A serine between an aspartate and a leucine is the landmark of this site, on a phosphopantetheine-binding protein from Actinomyces israelii. In carrier proteins, that motif is where the phosphopantetheine arm typically attaches. The binder is an antibody Fv, numbered sequentially along each chain. Every structure and outcome here is computed, with binding predicted from how a model scores the interface.

Target sequence, possibly a single domain: MKEAEVSELRAHAQKRFDLVGRVTEMLIDGLDLPDDPARVDPDQPLFGRGLELDSLDTLEIVSLIDEEYSVTLEDTPAAFGSINKIVDQLCDRRS

Starting design: VH: QVQLVQSGAEVKKPGASVKVSCKASGYMSPTTGRSWVRQAPGQGLEWMGVIFGETVTRYAQKLQGRVTMTTDTSTSTAYMELRSLRSDDTAVYYCARKTRDGLDVWGQGTTVTVSS VL: DIQMTQSPSSLSASVGDRVTITCRASEDIYIYLSWYQQKPGKAPKLLIYAADKLYTGVPSRFSGSGSGTDFTLTISSLQPEDFATYYCQQSEDGMTFGQGTKLEIK

In silico complex, binder last:
């Protein structure tokens, strides 16, 4: 892999890492959750044993993301499984 | 410390529409949901739907097509409009704040009477 | 649609009694069940959320239990102010209230 390609991949990874952090903090603050953002695993489930969000909390997440990023999330279980799934949608639609 | 204050009682004829307002006093996040619940005389509670922010809604299937929920975030006011009114729409209409704790803050209720 | 069935529809009890009200969901709702108290002419008040979590300011004589389809609200020692109608409500898929349980003074 050429040196320029490695540098480009590293910049992309850093941008995603930063976005994951911002989305995590936004959800914790926006949903008024007691969790420490630094301790939330971005792959942990949002529902059930994870953050214990109900089906209507999904709608609040959609509203938070639309307000902050002007992106309409897909309302599917795959789209809302974890913070990383939400960020996947943001990265796909940023173009 | 959040209070929800609803608009006053309404008397309507069948076929008309009604729009009830629900203003939050105190701080409420613009993404916090406002849910609407009605109660016919002598009956139980019936969920009508919820709105988060200005555009994210979900309505009870029974009311789909007749109900519209909106918000004005600049005034922290939610609105519920019910169209094509029938006599069995006579009820007290409540708004309530939806958080992960459920419906934790309720308005005082708005009586809507539909009669010919 | 998830249907919620409360039992009993009404009951009479005396101050100091232990009271149990049950709620059954037509489908698995995990822990997404809340309990509300409503007095005549007043809006409902939230008592319990997530099946067993006591809402802020609610007296500790109220407790909830259950998961899946079967849920229980218990009042350990009934007080005069507890005579009201009680509703359960699911939030797994939209919201649905039970038909209510009227608790009357004996």

The serine is target S55, flanked by D54 and L56 at the start of a helix rich in leucines and acids. Each candidate is made from the working design, the best so far, and compared with it.

## Candidate 1

What do heavy-chain F52→Y and D101→R do? F52, in CDR-H2, rests on target L56, L59 and E60, while D101, in CDR-H3, has no steady contact.

Prediction: The pair scores above the start and becomes the working design. Y52 hydrogen-bonds to the backbone of target L56, and R101 forms a salt bridge with target D32. The added hydroxyl, the positive charge on an acidic surface, or both could explain the gain.

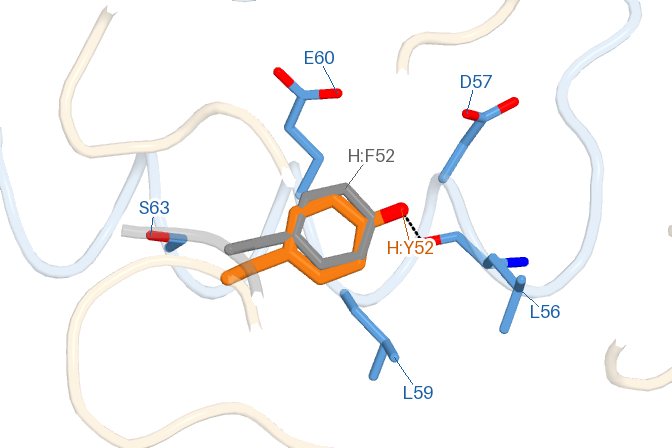
Heavy-chain F52→Y near target L56, L59 and E60, with the old side chain gray, the new one orange and the target blue. Each close-up shows one of several predicted models, with close polar atoms joined by dashes; the discussion ignores those that don't recur across predictions.

## Candidate 2

How do heavy-chain V56→T, K98→R and R101→T fare with light-chain E92→D? On the target, V56 touches L59 and V62, K98 pairs with D54 and D57, R101 pairs with D32, and E92's backbone bonds to S55.

Prediction: The score is about level, so the working design stays. The three conservative substitutions keep their contacts. T101 loses the salt bridge, which suggests that it is dispensable here.

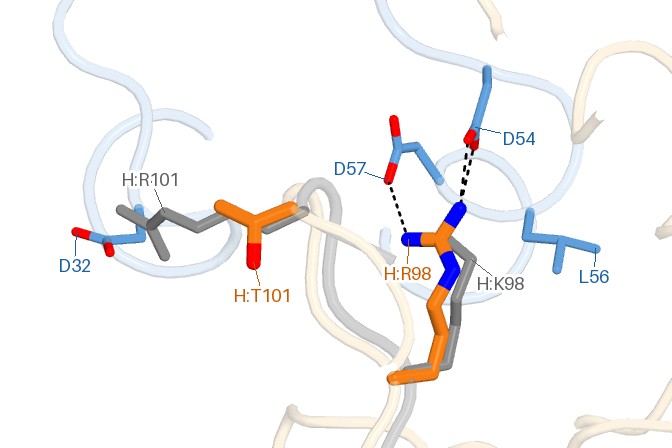
Heavy-chain K98→R and R101→T beside target D32, D54 and D57.

## Candidate 3

What about light-chain D93→S and M95→Y, in CDR-L3? D93 grazes target S55, and M95 lies against target L56.

Prediction: This candidate scores below the working design. Both new residues keep the same partners, so the contacts don't explain the drop. A rigid ring may fit against the leucine less well than flexible methionine.

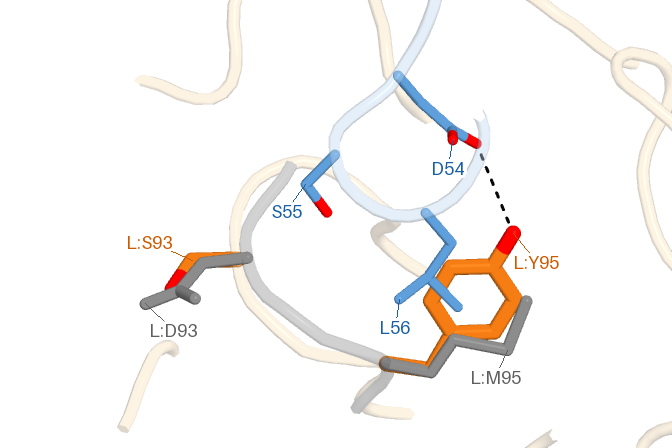
Light-chain M95→Y and D93→S near target S55 and L56.

## Candidate 4

What happens with heavy-chain R100→T? The arginine touches target D32 and L33 and hydrogen-bonds to the backbone of L31 and D32.

Prediction: Little changes in the score, and R100 stays. Threonine keeps the bond to target L31 and nestles against L31, L33 and D57, perhaps making up for the lost contact with D32.

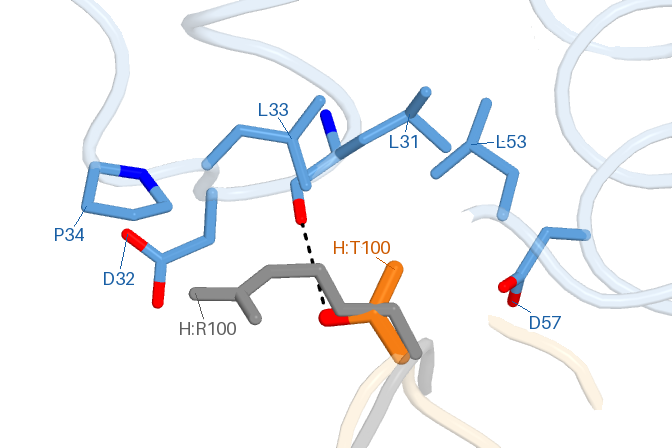
Heavy-chain R100→T among target L31, D32, L33 and D57.

## Candidate 5

How does light-chain Y30→S fare? This CDR-L1 tyrosine leans on the target loop at G48 and R49.

Prediction: It roughly ties with the working design and is not adopted. Serine makes no steady contact, but light-chain K53 gains a salt bridge with target E52, which may offset the missing ring.

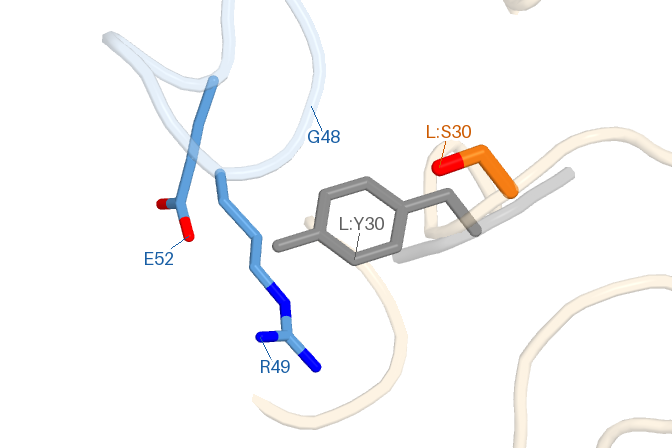
Light-chain Y30→S beside target G48, R49 and E52.

## Candidate 6

What follows from heavy-chain P30→Y and Y52→L? P30 has no steady contact, while Y52 bonds to the backbone of target L56 and covers L59 and E60.

Prediction: The pair scores far below the working design, and the model cannot place the antibody with confidence. Leucine lacks tyrosine's ring and hydroxyl, and removing proline may reshape CDR-H1, but their effects cannot be separated.

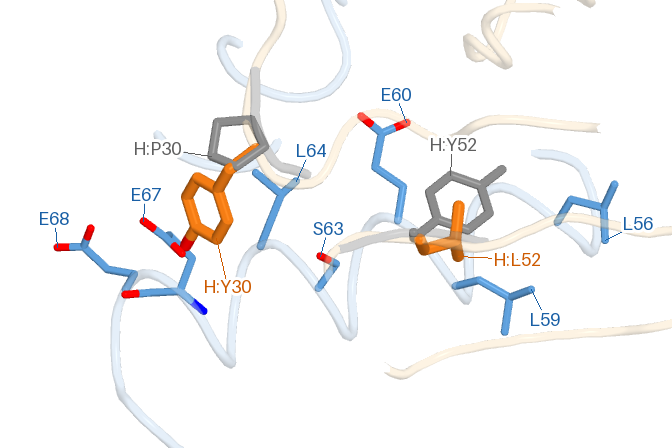
Heavy-chain Y52→L and P30→Y laid onto the earlier pose, near target L56, L59, E60 and E67.

## Candidate 7

What do heavy-chain T32→I, Y52→H and R58→Y do alongside light-chain M95→L? T32 brushes target E60, and R58 brushes S55, L56 and L59. Y52 holds its backbone bond to target L56, which M95 also touches.

Prediction: The result is about even, and none is kept. H52 loses the bond but still covers target L59 and E60. Y58 settles on target L56 and L59, possibly compensating, while I32 and L95 keep their predecessors' partners.

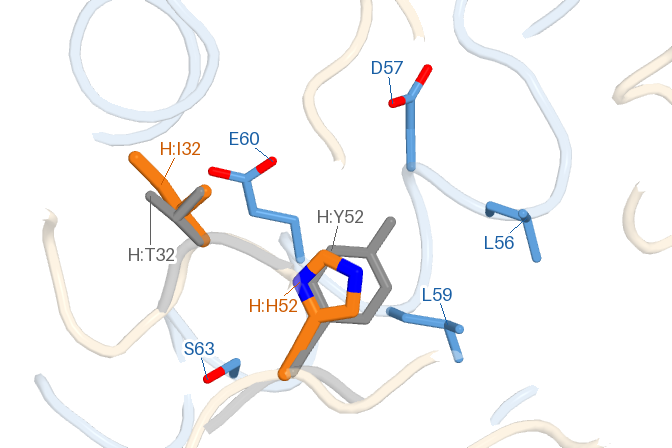
Heavy-chain Y52→H and T32→I near target L56, L59 and E60.

## Candidate 8

Where do heavy-chain Y52→M and light-chain G94→A lead? Y52 sits on the target helix, bonded to the L56 backbone, and G94 barely reaches target S55 and L56.

Prediction: Together they score below the working design. M52 contacts target L56, L59 and E60 without the hydrogen bond, while A94 gains a backbone bond to S55. Since histidine was tolerated at 52, losing the ring may matter more than losing the bond, though the alanine could also be responsible.

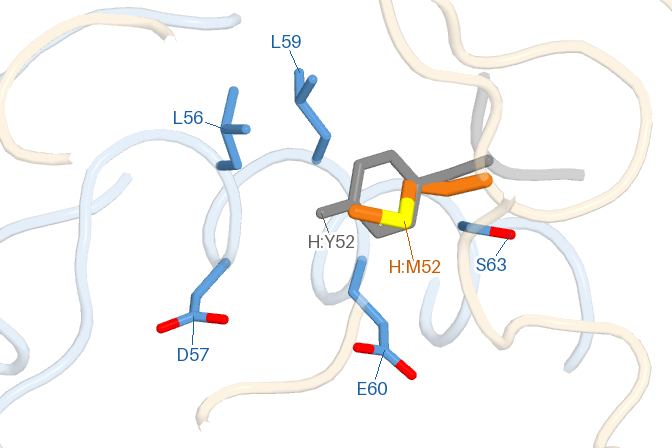
Heavy-chain Y52→M against target L56, L59 and E60.

## Candidate 9

What does light-chain I31→R do? The isoleucine, in CDR-L1, only skims target E52.

Prediction: Arginine scores above isoleucine and joins the working design. It has no steady contact itself, though light-chain S91 gains a backbone-to-backbone bond with target S55. Longer-range attraction to the acidic surface is a plausible reason that the contacts alone cannot establish.

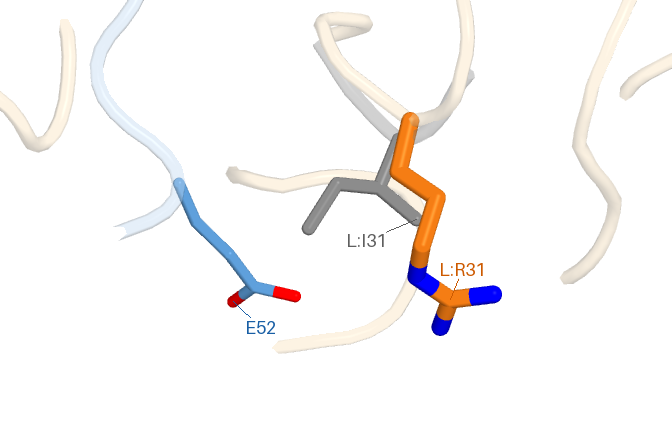
Light-chain I31→R near target E52.

## Candidate 10

How do heavy-chain Y52→P and light-chain S91→N fare? Y52 lies on target L59 and E60 and bonds to L56. S91 hydrogen-bonds to target D54 and, through its backbone, to S55.

Prediction: This candidate lands far below the working design. P52 loses the bond to target L56, and N91 keeps D54 but loses S55. Proline may distort CDR-H2, and asparagine may be too large for serine's place.

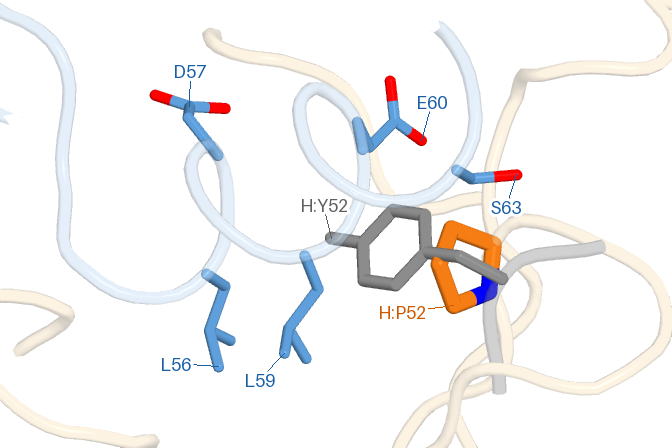
Heavy-chain Y52→P beside target L56, L59 and E60.

## Candidate 11

What about heavy-chain G53→N and R58→M? Both CDR-H2 residues make only glancing contact, G53 with target S63 and R58 with target S55, L56 and L59.

Prediction: The score falls below the working design's, even though N53 hydrogen-bonds to target S63 and M58 rests on L59. The contacts leave this unexplained, although the loop may need glycine's flexibility.

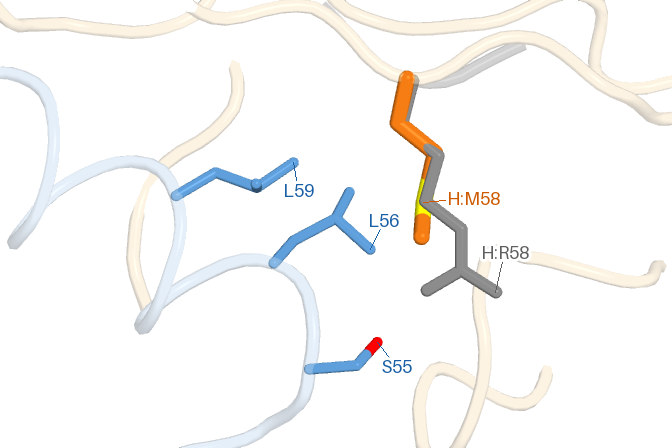
Heavy-chain R58→M near target S55, L56 and L59.

## Candidate 12

What comes of heavy-chain Y52→D, K98→T and R100→S with light-chain Y30→I? On the target, Y52 bonds to L56, K98 pairs with D54 and D57, and R100 bonds to L31 and D32. Light-chain Y30 touches G48 and R49 and now bonds to E52.

Prediction: The set scores far below the working design, with no reliable placement on the target. Removing positive charges and adding an acid probably suits this acidic site poorly, and two aromatic rings are lost as well.

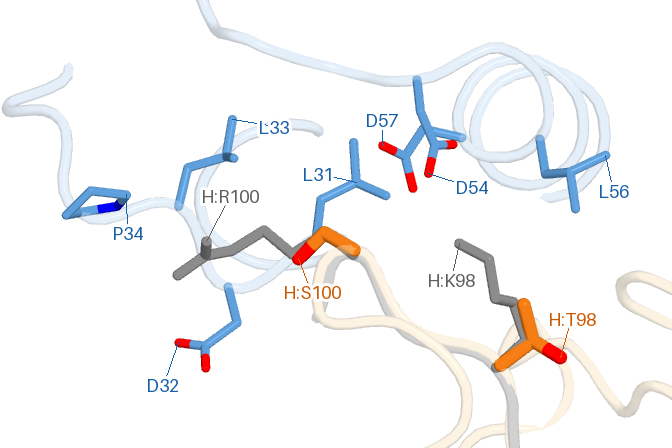
Heavy-chain R100→S and K98→T laid onto the earlier pose, near target L31, D32, D54 and D57.

## Candidate 13

What do heavy-chain S29→R, T31→N, T32→Y and R100→H do together? In CDR-H1, S29 has no steady contact, T31 touches target S63, L64 and E67, and T32 grazes E60. R100 bonds to the backbone of target L31 and D32.

Prediction: The candidate scores above the working design and replaces it. R29 bonds to the backbone of target D29, and N31 to the G30 backbone and to E60, while Y32 makes only light contact. H100 tucks against target L31, L33 and L53 and bonds to D57, as heavy-chain K98 loses its salt bridges. The new bonds and packing may outweigh that loss, but no single substitution can take the credit.

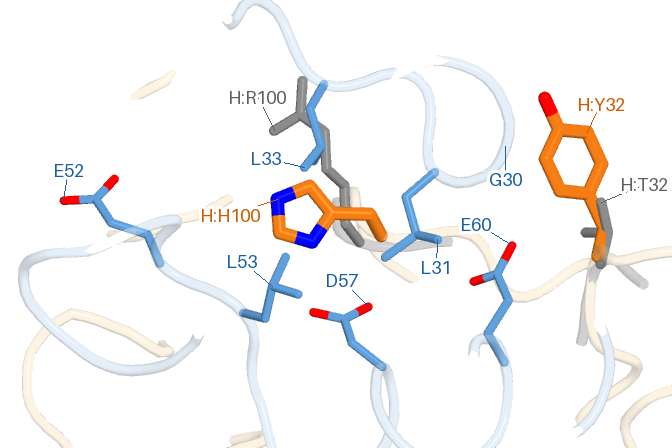
Heavy-chain R100→H and T32→Y among target G30, L31, L33, L53, D57 and E60.

## Candidate 14

How do light-chain S91→E and M95→F fare? S91 bonds to target D54 and S55, and M95 rests on L56.

Prediction: They score far below the working design. E91 loses both bonds and puts a negative charge beside target D54, making repulsion a likely cause. F95 still touches target L56, but it may contribute, since the earlier candidate with a ring there also fell.

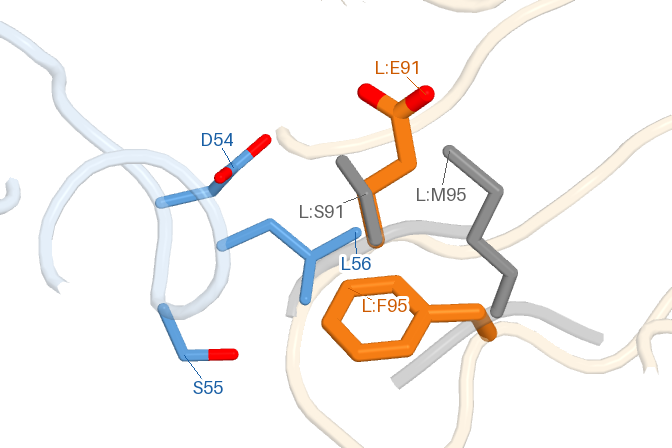
Light-chain S91→E and M95→F beside target D54, S55 and L56.

## Candidate 15

What happens with light-chain Y30→T? The tyrosine now lies against target G48, R49 and E52 and hydrogen-bonds to E52.

Prediction: Threonine scores far below tyrosine. It makes no steady contact, and heavy-chain H100 loses hold of target L53 and D57, although heavy-chain K98 regains its salt bridges. Serine was tolerated earlier, before the tyrosine engaged E52, so the ring's value seems to depend on the surrounding design.

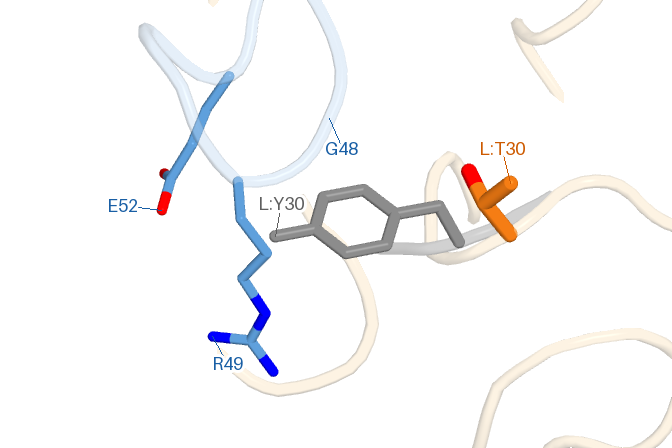
Light-chain Y30→T near target G48, R49 and E52.

## Candidate 16

What do heavy-chain P30→F, Y32→D and Y52→D do with light-chain G94→Y? P30 has no steady contact, Y32 brushes target G30 and E60, Y52 bonds to target L56, and G94 skims S55 and L56.

Prediction: The score ends up far below the working design's. F30 reaches target S63 and E67, and Y94 remains peripheral. Both new aspartates sit close to target E60, and repulsion probably outweighs the bond heavy-chain D52 makes to target S63.

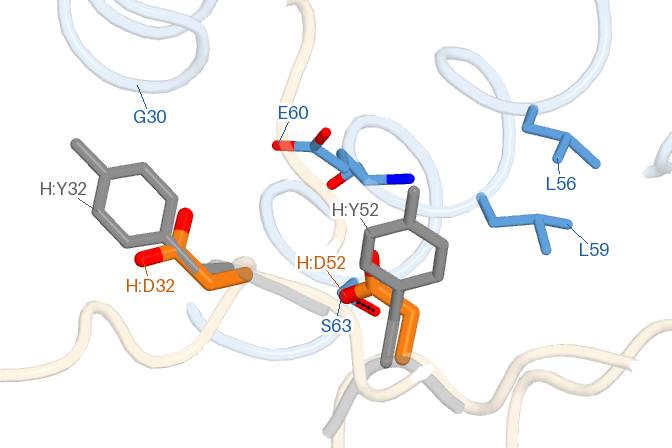
Heavy-chain Y52→D and Y32→D near target L56, L59, E60 and S63.

## What the target wants

The best design is candidate 13, which keeps the substitutions from candidates 1 and 9. It scores far above the start, and its predicted interface is moderately confident.

Final design: VH: QVQLVQSGAEVKKPGASVKVSCKASGYMRPNYGRSWVRQAPGQGLEWMGVIYGETVTRYAQKLQGRVTMTTDTSTSTAYMELRSLRSDDTAVYYCARKTHRGLDVWGQGTTVTVSS VL: DIQMTQSPSSLSASVGDRVTITCRASEDIYRYLSWYQQKPGKAPKLLIYAADKLYTGVPSRFSGSGSGTDFTLTISSLQPEDFATYYCQQSEDGMTFGQGTKLEIK

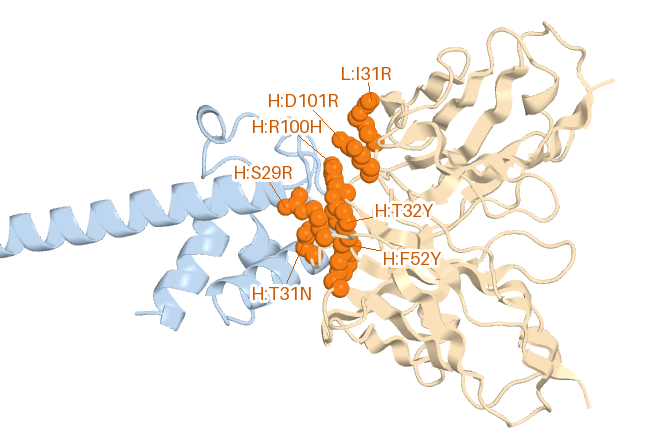
The final complex, with the target pale blue, the binder pale orange and side chains that differ from the start as orange spheres.

Around target D54 and S55, the predictions favor a small hydrogen-bonding serine at light-chain 91, supported by light-chain Y32 and the backbone of light-chain E92. Target L56 and L59 suit nonpolar cover: an aromatic ring at heavy-chain 52, preferably tyrosine, valine at heavy-chain 56, and methionine or possibly leucine at light-chain 95.

Toward the edges, the favored design uses light-chain Y30 on target G48, R49 and E52, and heavy-chain H100 against the target leucines near D57. Heavy-chain R29 and N31 donate hydrogen bonds to the target backbone at D29 and G30. Arginine at light-chain 31 also helps, even without steady contact.

The predictions disfavor acids beside target D54 or E60, and trimming light-chain Y30 once it engages target E52. Non-aromatic residues at heavy-chain 52 and rings at light-chain 95 also look best avoided, though each was tried only alongside other substitutions.